Biochemist: The target is a bacterial WbqC-like family protein: MIKKEIPTMRISFSQPVFIPWGGFYGRLLNSDLMIILDSTLFARGFTFVNRNRLKGPQGEIWVTVPVRKKGLGRQRIRDLRIFQPETWARKFLALLKHYYGHSFYFEQTIGELEKIISSAGANFLALTQGCTRFLADRFQVNTGFRLQSELEVENRGTDLLVELARRVGAKEVLLPHLADRHLNLDSLVRNGIKVFFLKYQPVAYPQFWGDFIPNLSALDLWLCCGPDGLKNLLKSSRVTGT

The starting minibinder is: MSEFIDEIQEEREAVGLQSADPDRADRVNLALERLLRHPAARRDPERFRRLVEAIFDSPSPEEVVADL

Folding the sequences together gives this model.
């Protein structure tokens, strides 16, 4: 049989993340498909799922999407509801205007974010996916997305990754750099899946508000650099094998 | 503080992918939150880095930060 037109498929993974950092987009750029782990649990404590960093005159600014937690127990990320979404949206858009309003890219960006926020309402997954896809489009990243929930896979840990790879026919997975410290990768290898890592080493780019701060939200990269952000993402990303 | 968040970001993403033990994942994330809120830990960058590494490596992350 001749399958010369079907190259080895590489997938990457992420939980839903509000306005992700460049490392997220580095993995997106270096894979054929990213699977969004929307059926995994929202963590207690510190997490990047519902928060990320932007920049102001005194350095980094944390932006948090408030989610309903009281009385709900452990929640899958796809089930999260934004707490007081209109109040949060007003504050977030005002923050962007205040700290990024002088960006050449601001007016189109804020307009699209307003549409995404309005369409999402209280739906946290819709908000994060809308923003993530907006930035991918801005950086001309053509990698597709699939939701874990659409694939109907409920395994956990490395077994989750094995099953997701099987479900989409992938032979390669691209993981965050330090995943081998936290995952038993032997399951992937035993199932004929090659494992690659993305190490994100941020290359400095011109930022507002003083000295370079690495690893902010890629929204900062977009508002500061526009389309040139793609070049920065590529230069900052290193893929290594096992 | 922000510099040290940068260094743990990939480890947190890897922990998020490993959901096989969500109770341990929560204990790691709660320990990180306690460490990040503590002003004295931010004044000693080398101690902060050691504590972050200890949190991710410990079977009992909450004990790593119990003194804070």

Structural biologist: All structures and outcomes here are computed, not measured, and come from assessing predicted binding interfaces.

Biochemist: What does p.Glu10Val + p.Gln18Val do to the binder?

Structural biologist: Binder Glu10 touches target Trp21, and binder Gln18 hydrogen-bonds to the target's His182 backbone. Predicted affinity holds steady, so the start remains our reference. The valines add contacts with target Leu178 and Gly157, perhaps offsetting that bond's loss.

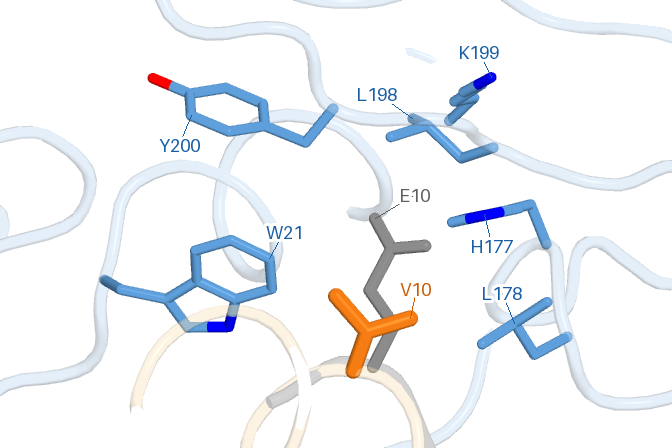
p.Glu10Val near target Trp21 and Leu178, with the old side chain gray, the new orange and target residues blue. Each close-up shows one of several predicted models, with close polar atoms joined by dashes; the text counts only contacts that most of the models share.

Biochemist: And p.Glu11Gln + p.Asn29Gly?

Structural biologist: Glu11 forms a salt bridge with target Arg181; Asn29 lies against target Gly45. This mutant outperforms in silico and becomes the reference. Gln11 hydrogen-bonds to target His182, while Gly29 keeps a backbone bond to target Phe46 without needing a side chain. Either could be responsible.

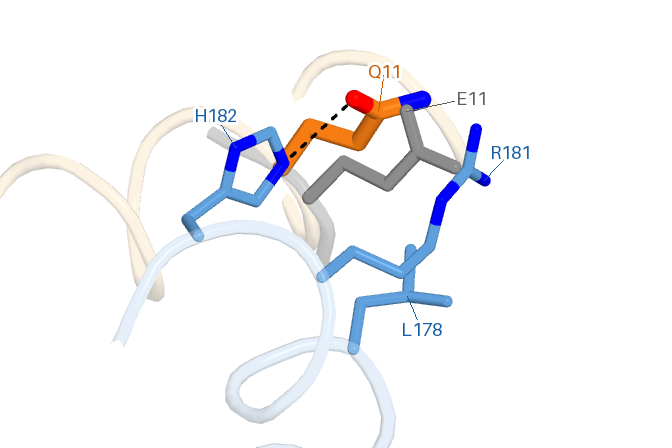
p.Glu11Gln beside target Leu178, Arg181 and His182.

Biochemist: What about p.Asp6Asn + p.Gly29Glu?

Structural biologist: Asp6 pairs with target Arg53, and Gly29 has that backbone bond. Predicted affinity falls. Glu29 adds contacts along target residues 43 to 45, but the Arg53 salt bridge goes, as does binder Gln18's bond to target His182. Those losses may outweigh the gains.

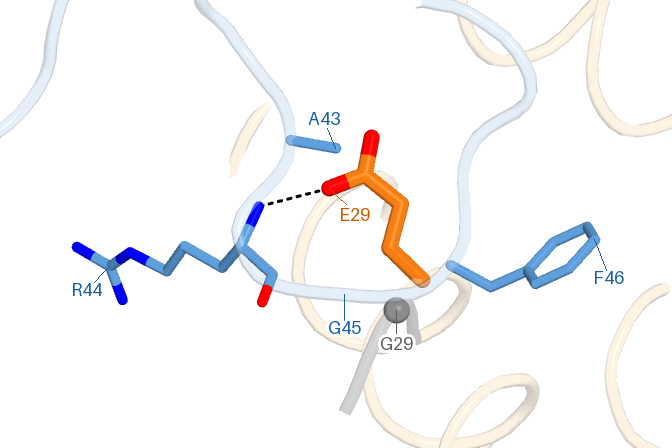
p.Gly29Glu beside target Ala43, Arg44, Gly45 and Phe46.

Biochemist: How does p.Asp26Tyr + p.Leu36Phe fare?

Structural biologist: Asp26 bonds to the target's Arg44 backbone and Arg74 side chain; Leu36 touches target Phe46. The pair is predicted to weaken binding. Phe36 keeps its contact, but Tyr26 trades both polar links for packing, probably a poor exchange beside a positive charge.

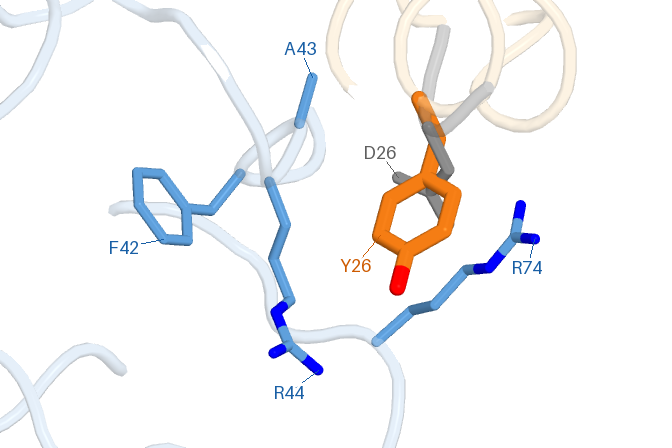
p.Asp26Tyr near target Ala43, Arg44 and Arg74.

Biochemist: And p.Glu7Asp + p.Leu32Phe?

Structural biologist: Glu7 only grazes target Arg181, and Leu32 target Phe46. The mutant underperforms in silico. Asp7 has no stable partner and Phe32 remains peripheral, so the contacts offer little explanation.

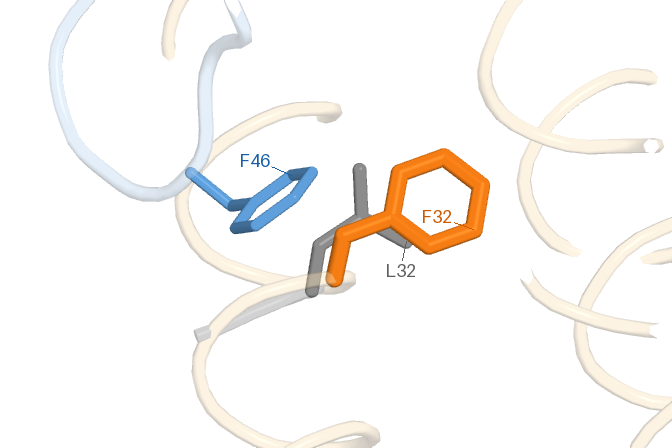
p.Leu32Phe beside target Phe46.

Biochemist: What happens with p.Gln11Asn + p.Gly16Ala?

Structural biologist: Gln11 contacts target Leu178 and His182; Gly16 skims target Gln15. Predicted affinity is about level, and the reference stays. Asn11 keeps both contacts and Ala16 rests on target Gln15, suggesting either amide can serve at position 11.

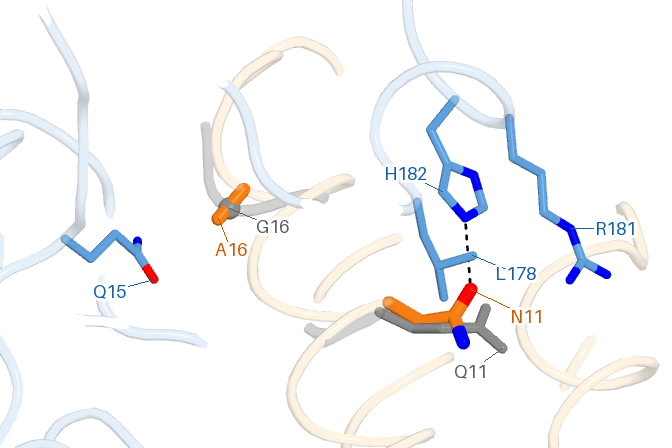
p.Gln11Asn + p.Gly16Ala with target Gln15, Leu178 and His182.

Biochemist: What about p.Gln11Glu + p.Arg12Ala + p.Gly29Asn?

Structural biologist: Gln11 bonds to target His182, and Arg12 and Gly29 to the target's Phe46 backbone. Predicted affinity drops. Glu11 returns to target Arg181, Asn29 adds contacts around target Phe46, and Ala12 hardly reaches the target. Undoing the earlier gain may suffice to explain this.

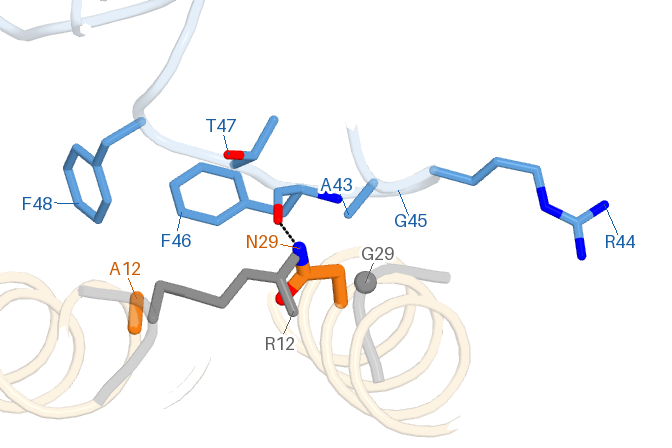
p.Arg12Ala + p.Gly29Asn near target Gly45, Phe46 and Phe48.

Biochemist: And p.Glu10Lys + p.Leu36Met?

Structural biologist: Glu10 contacts target Trp21, His177 and Leu178; Leu36 meets target Phe46. The mutant roughly ties in silico and isn't kept. Lys10 retains the tryptophan contact and Met36 the phenylalanine, so negative charge at position 10 seems dispensable.

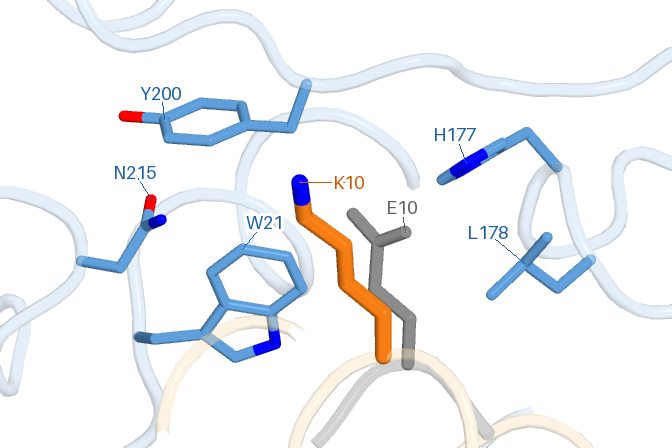
p.Glu10Lys among target Trp21, His177 and Leu178.

Biochemist: How about p.Ala14Leu + p.Asp23Gln?

Structural biologist: Ala14 sits against target Ala179 and His182; Asp23 pairs with target Arg74. Predicted binding is essentially unchanged, leaving the reference in place. Leu14 also reaches target Pro176, Leu178 and Leu183, possibly compensating for the salt bridge that Gln23 cannot make.

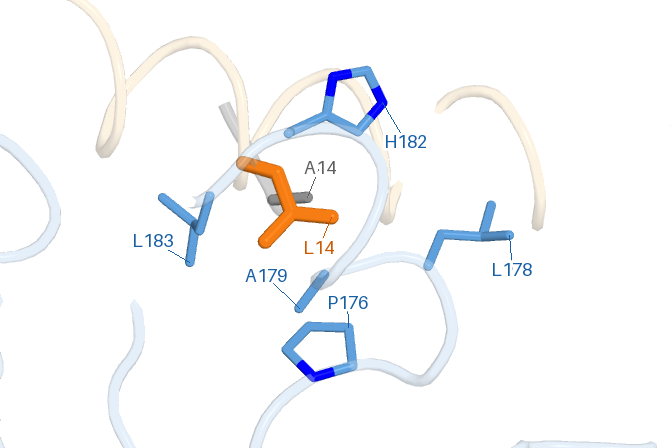
p.Ala14Leu among target Pro176, Leu178, Ala179, His182 and Leu183.

Biochemist: What does p.Asp23Asn + p.Leu30Phe + p.Leu36Pro do?

Structural biologist: On the target, Asp23 meets Arg74, Leu30 covers Arg44 and Gly45, and Leu36 touches Phe46. Predicted affinity falls sharply. Phe30 keeps its partners, but the salt bridge disappears and Pro36 loses contact. Proline, lacking a backbone amide hydrogen, may also disturb the binder's second helix.

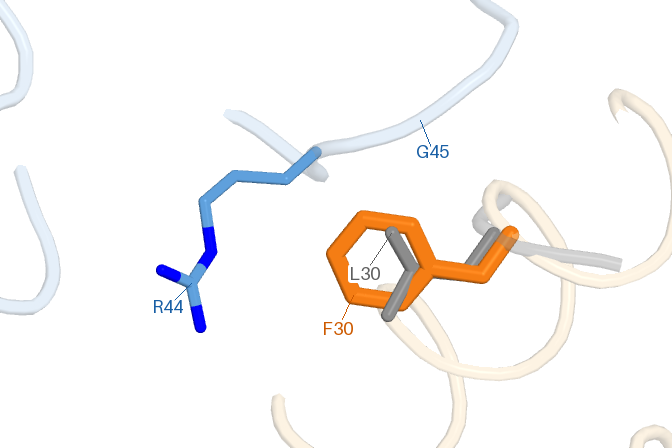
p.Leu30Phe beside target Arg44 and Gly45.

Biochemist: And p.Glu10Pro + p.Asp23Ile?

Structural biologist: Glu10 hydrogen-bonds to target His177, and Asp23 pairs with target Arg74. These mutations are predicted to weaken binding. Pro10 still touches the histidine without bonding, while Ile23 and binder Pro22 both leave the arginine. That loss, or proline straining the first helix, could be the cause.

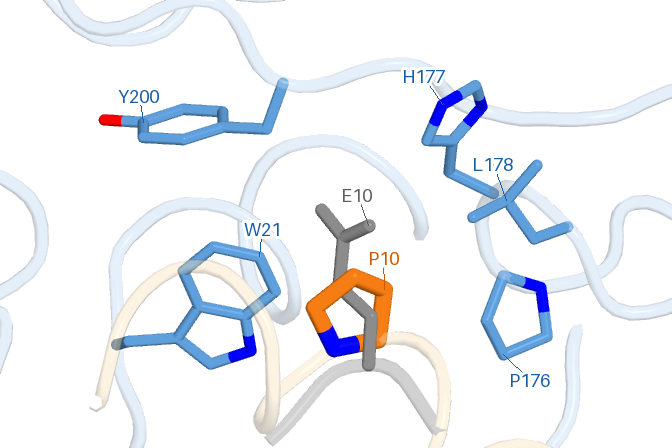
p.Glu10Pro near target Trp21 and His177.

Biochemist: What about p.Asp6His + p.Ser19Trp + p.Pro22Tyr?

Structural biologist: Asp6 engages target Arg53 and Asn215, Ser19 target Thr40, and Pro22 target Leu41 and Arg74. Predicted affinity scarcely moves, so the reference stands. His6 loses the salt bridge and Trp19 makes little contact, but Tyr22 reaches target Arg156, perhaps balancing things.

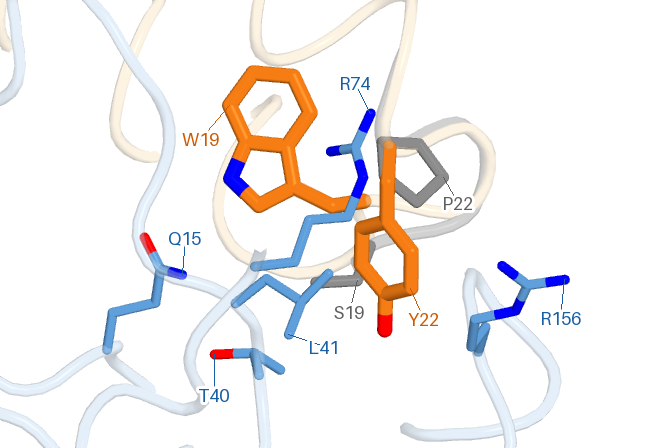
p.Ser19Trp + p.Pro22Tyr near target Thr40, Leu41, Arg74 and Arg156.

Biochemist: How does p.Asp6Leu + p.Gln9Trp + p.Gly29Phe fare?

Structural biologist: Asp6 and Gly29 make the bonds already described, and Gln9 nestles against target Trp21 and Phe48. The mutant underperforms severely in silico. Its placement is too uncertain to read contacts from. The bulkier side chains may not fit, though none can be singled out.

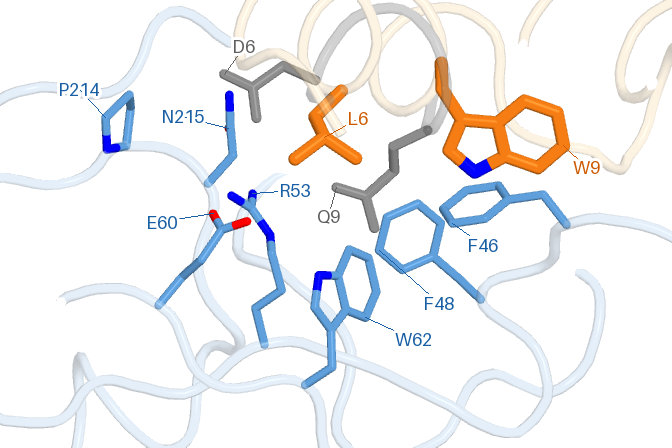
p.Asp6Leu + p.Gln9Trp with target Phe48, Arg53 and Asn215.

Biochemist: And p.Arg12Val + p.Glu13Asp + p.Gln18Asn?

Structural biologist: Arg12 bonds to the target's Phe46 backbone, Glu13 to target Trp21 and Arg27, and Gln18 to the target's Gly157 and His182 backbones. Predicted affinity rises, making this the reference. Asp13 keeps both polar links, Asn18 keeps the histidine bond, and Val12 packs against target Phe48. That hydrophobic contact plausibly helps, but its effect isn't isolated.

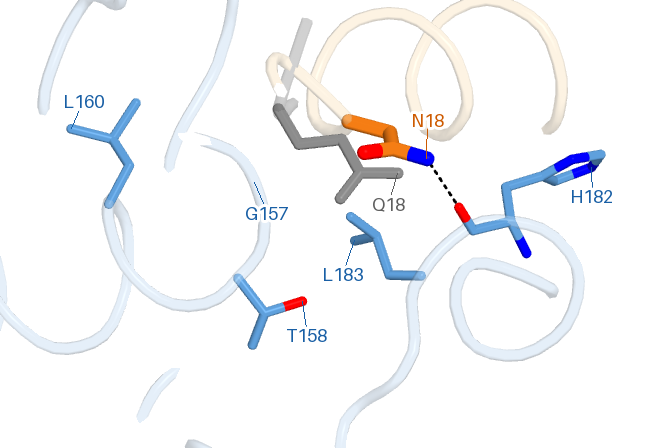
p.Gln18Asn near target Gly157, His182 and Leu183.

Biochemist: What happens with p.Asp13Glu + p.Val15Ala?

Structural biologist: Asp13 holds target Trp21 and Arg27; Val15 touches target His182. The pair is predicted to strengthen binding and is carried forward. Glu13 keeps both links and again lies against the tryptophan, while Ala15 still meets the histidine. Longer reach, reduced crowding or both may help.

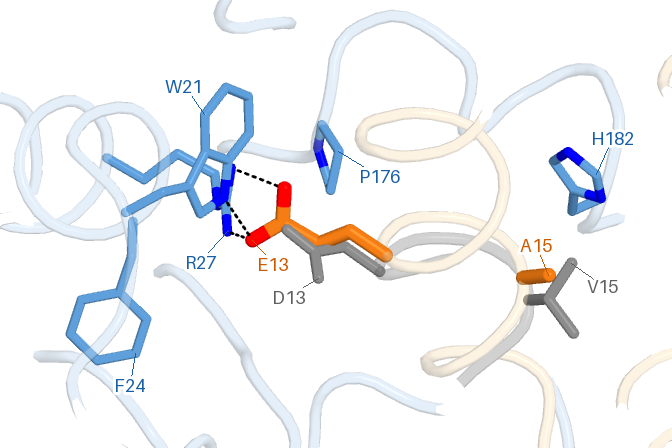
p.Asp13Glu + p.Val15Ala with target Trp21, Arg27 and His182.

Biochemist: What about p.Asn18Leu + p.Gly29Asn?

Structural biologist: Asn18, in a loop, bonds to the target's His182 backbone, and Gly29 to that of Phe46. Predicted affinity falls steeply. Leu18 packs but cannot make that side-chain bond, and binder Ser19 loses its bond to target Gly157. Asn29 adds contacts, so loosened loop anchoring may contribute, though losing glycine could too.

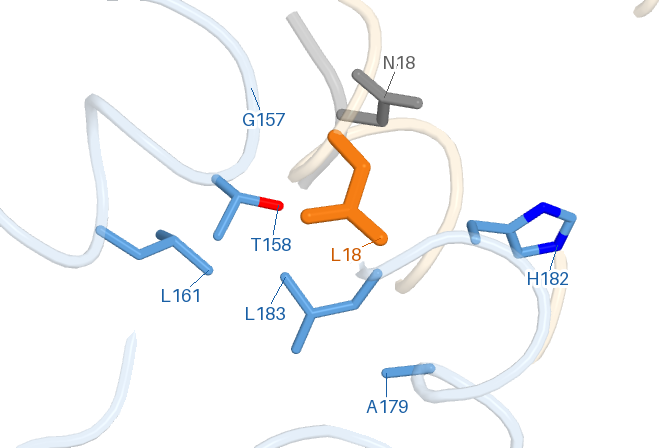
p.Asn18Leu beside target Gly157, His182 and Leu183.

Biochemist: And p.Asp6Pro + p.Glu33Arg?

Structural biologist: Asp6 now bonds only to target Asn215; Glu33 touches target Gly45. The mutant performs comparably in silico and isn't adopted. Both replacements touch the same partners, suggesting tolerant positions.

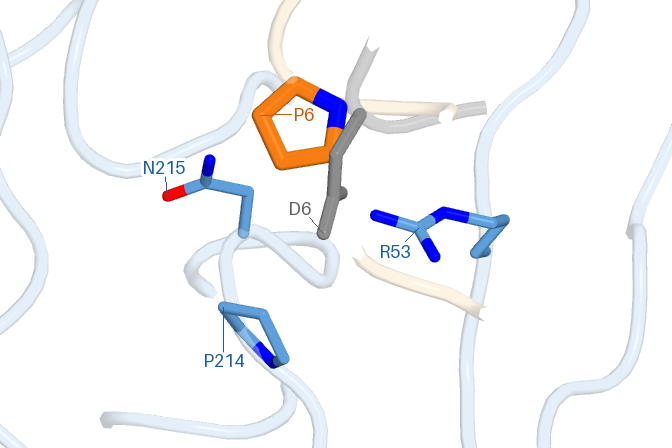
p.Asp6Pro near target Arg53, Pro214 and Asn215.

Biochemist: Which design is best overall?

Structural biologist: The one carrying p.Glu11Gln + p.Arg12Val + p.Val15Ala + p.Gln18Asn + p.Asn29Gly, which far outperforms the start in silico and has a confidently predicted interface: MSEFIDEIQEQVEAAGLNSADPDRADRVGLALERLLRHPAARRDPERFRRLVEAIFDSPSPEEVVADL

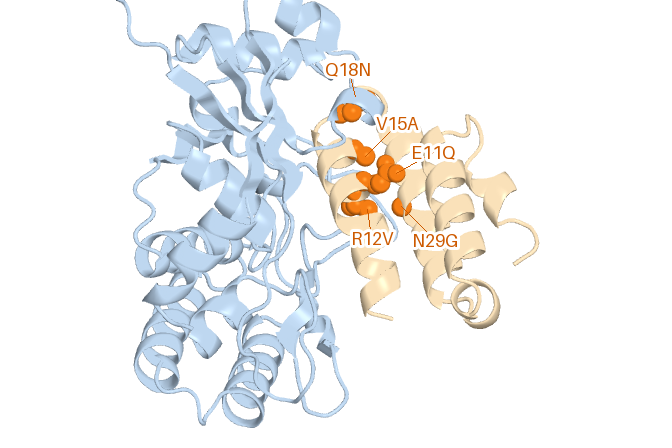
The final complex, target pale blue and binder pale orange, with side chains that differ from the start as orange spheres.

Biochemist: So what does this target want?

Structural biologist: In the binder's first helix, the predictions favor Gln9 and hydrophobic Val12 against the target's aromatic rings, and Glu13 linking target Trp21 and Arg27. Around target His182, they favor an amide at binder position 11, a small residue at 15 and a hydrogen-bonding amide at 18. In the second helix, they favor aspartates at 23 and 26 facing target Arg74, with glycine at 29 and a hydrophobic side chain at 36 beside target Phe46.

Binder positions 6, 10 and 33 tolerate some variety. The predictions disfavor mutants with proline at 10 or 36, aromatic bulk at 9 or 26, leucine at 18, or larger residues at 29. Since the mutations come in combinations, each single-position preference remains an inference.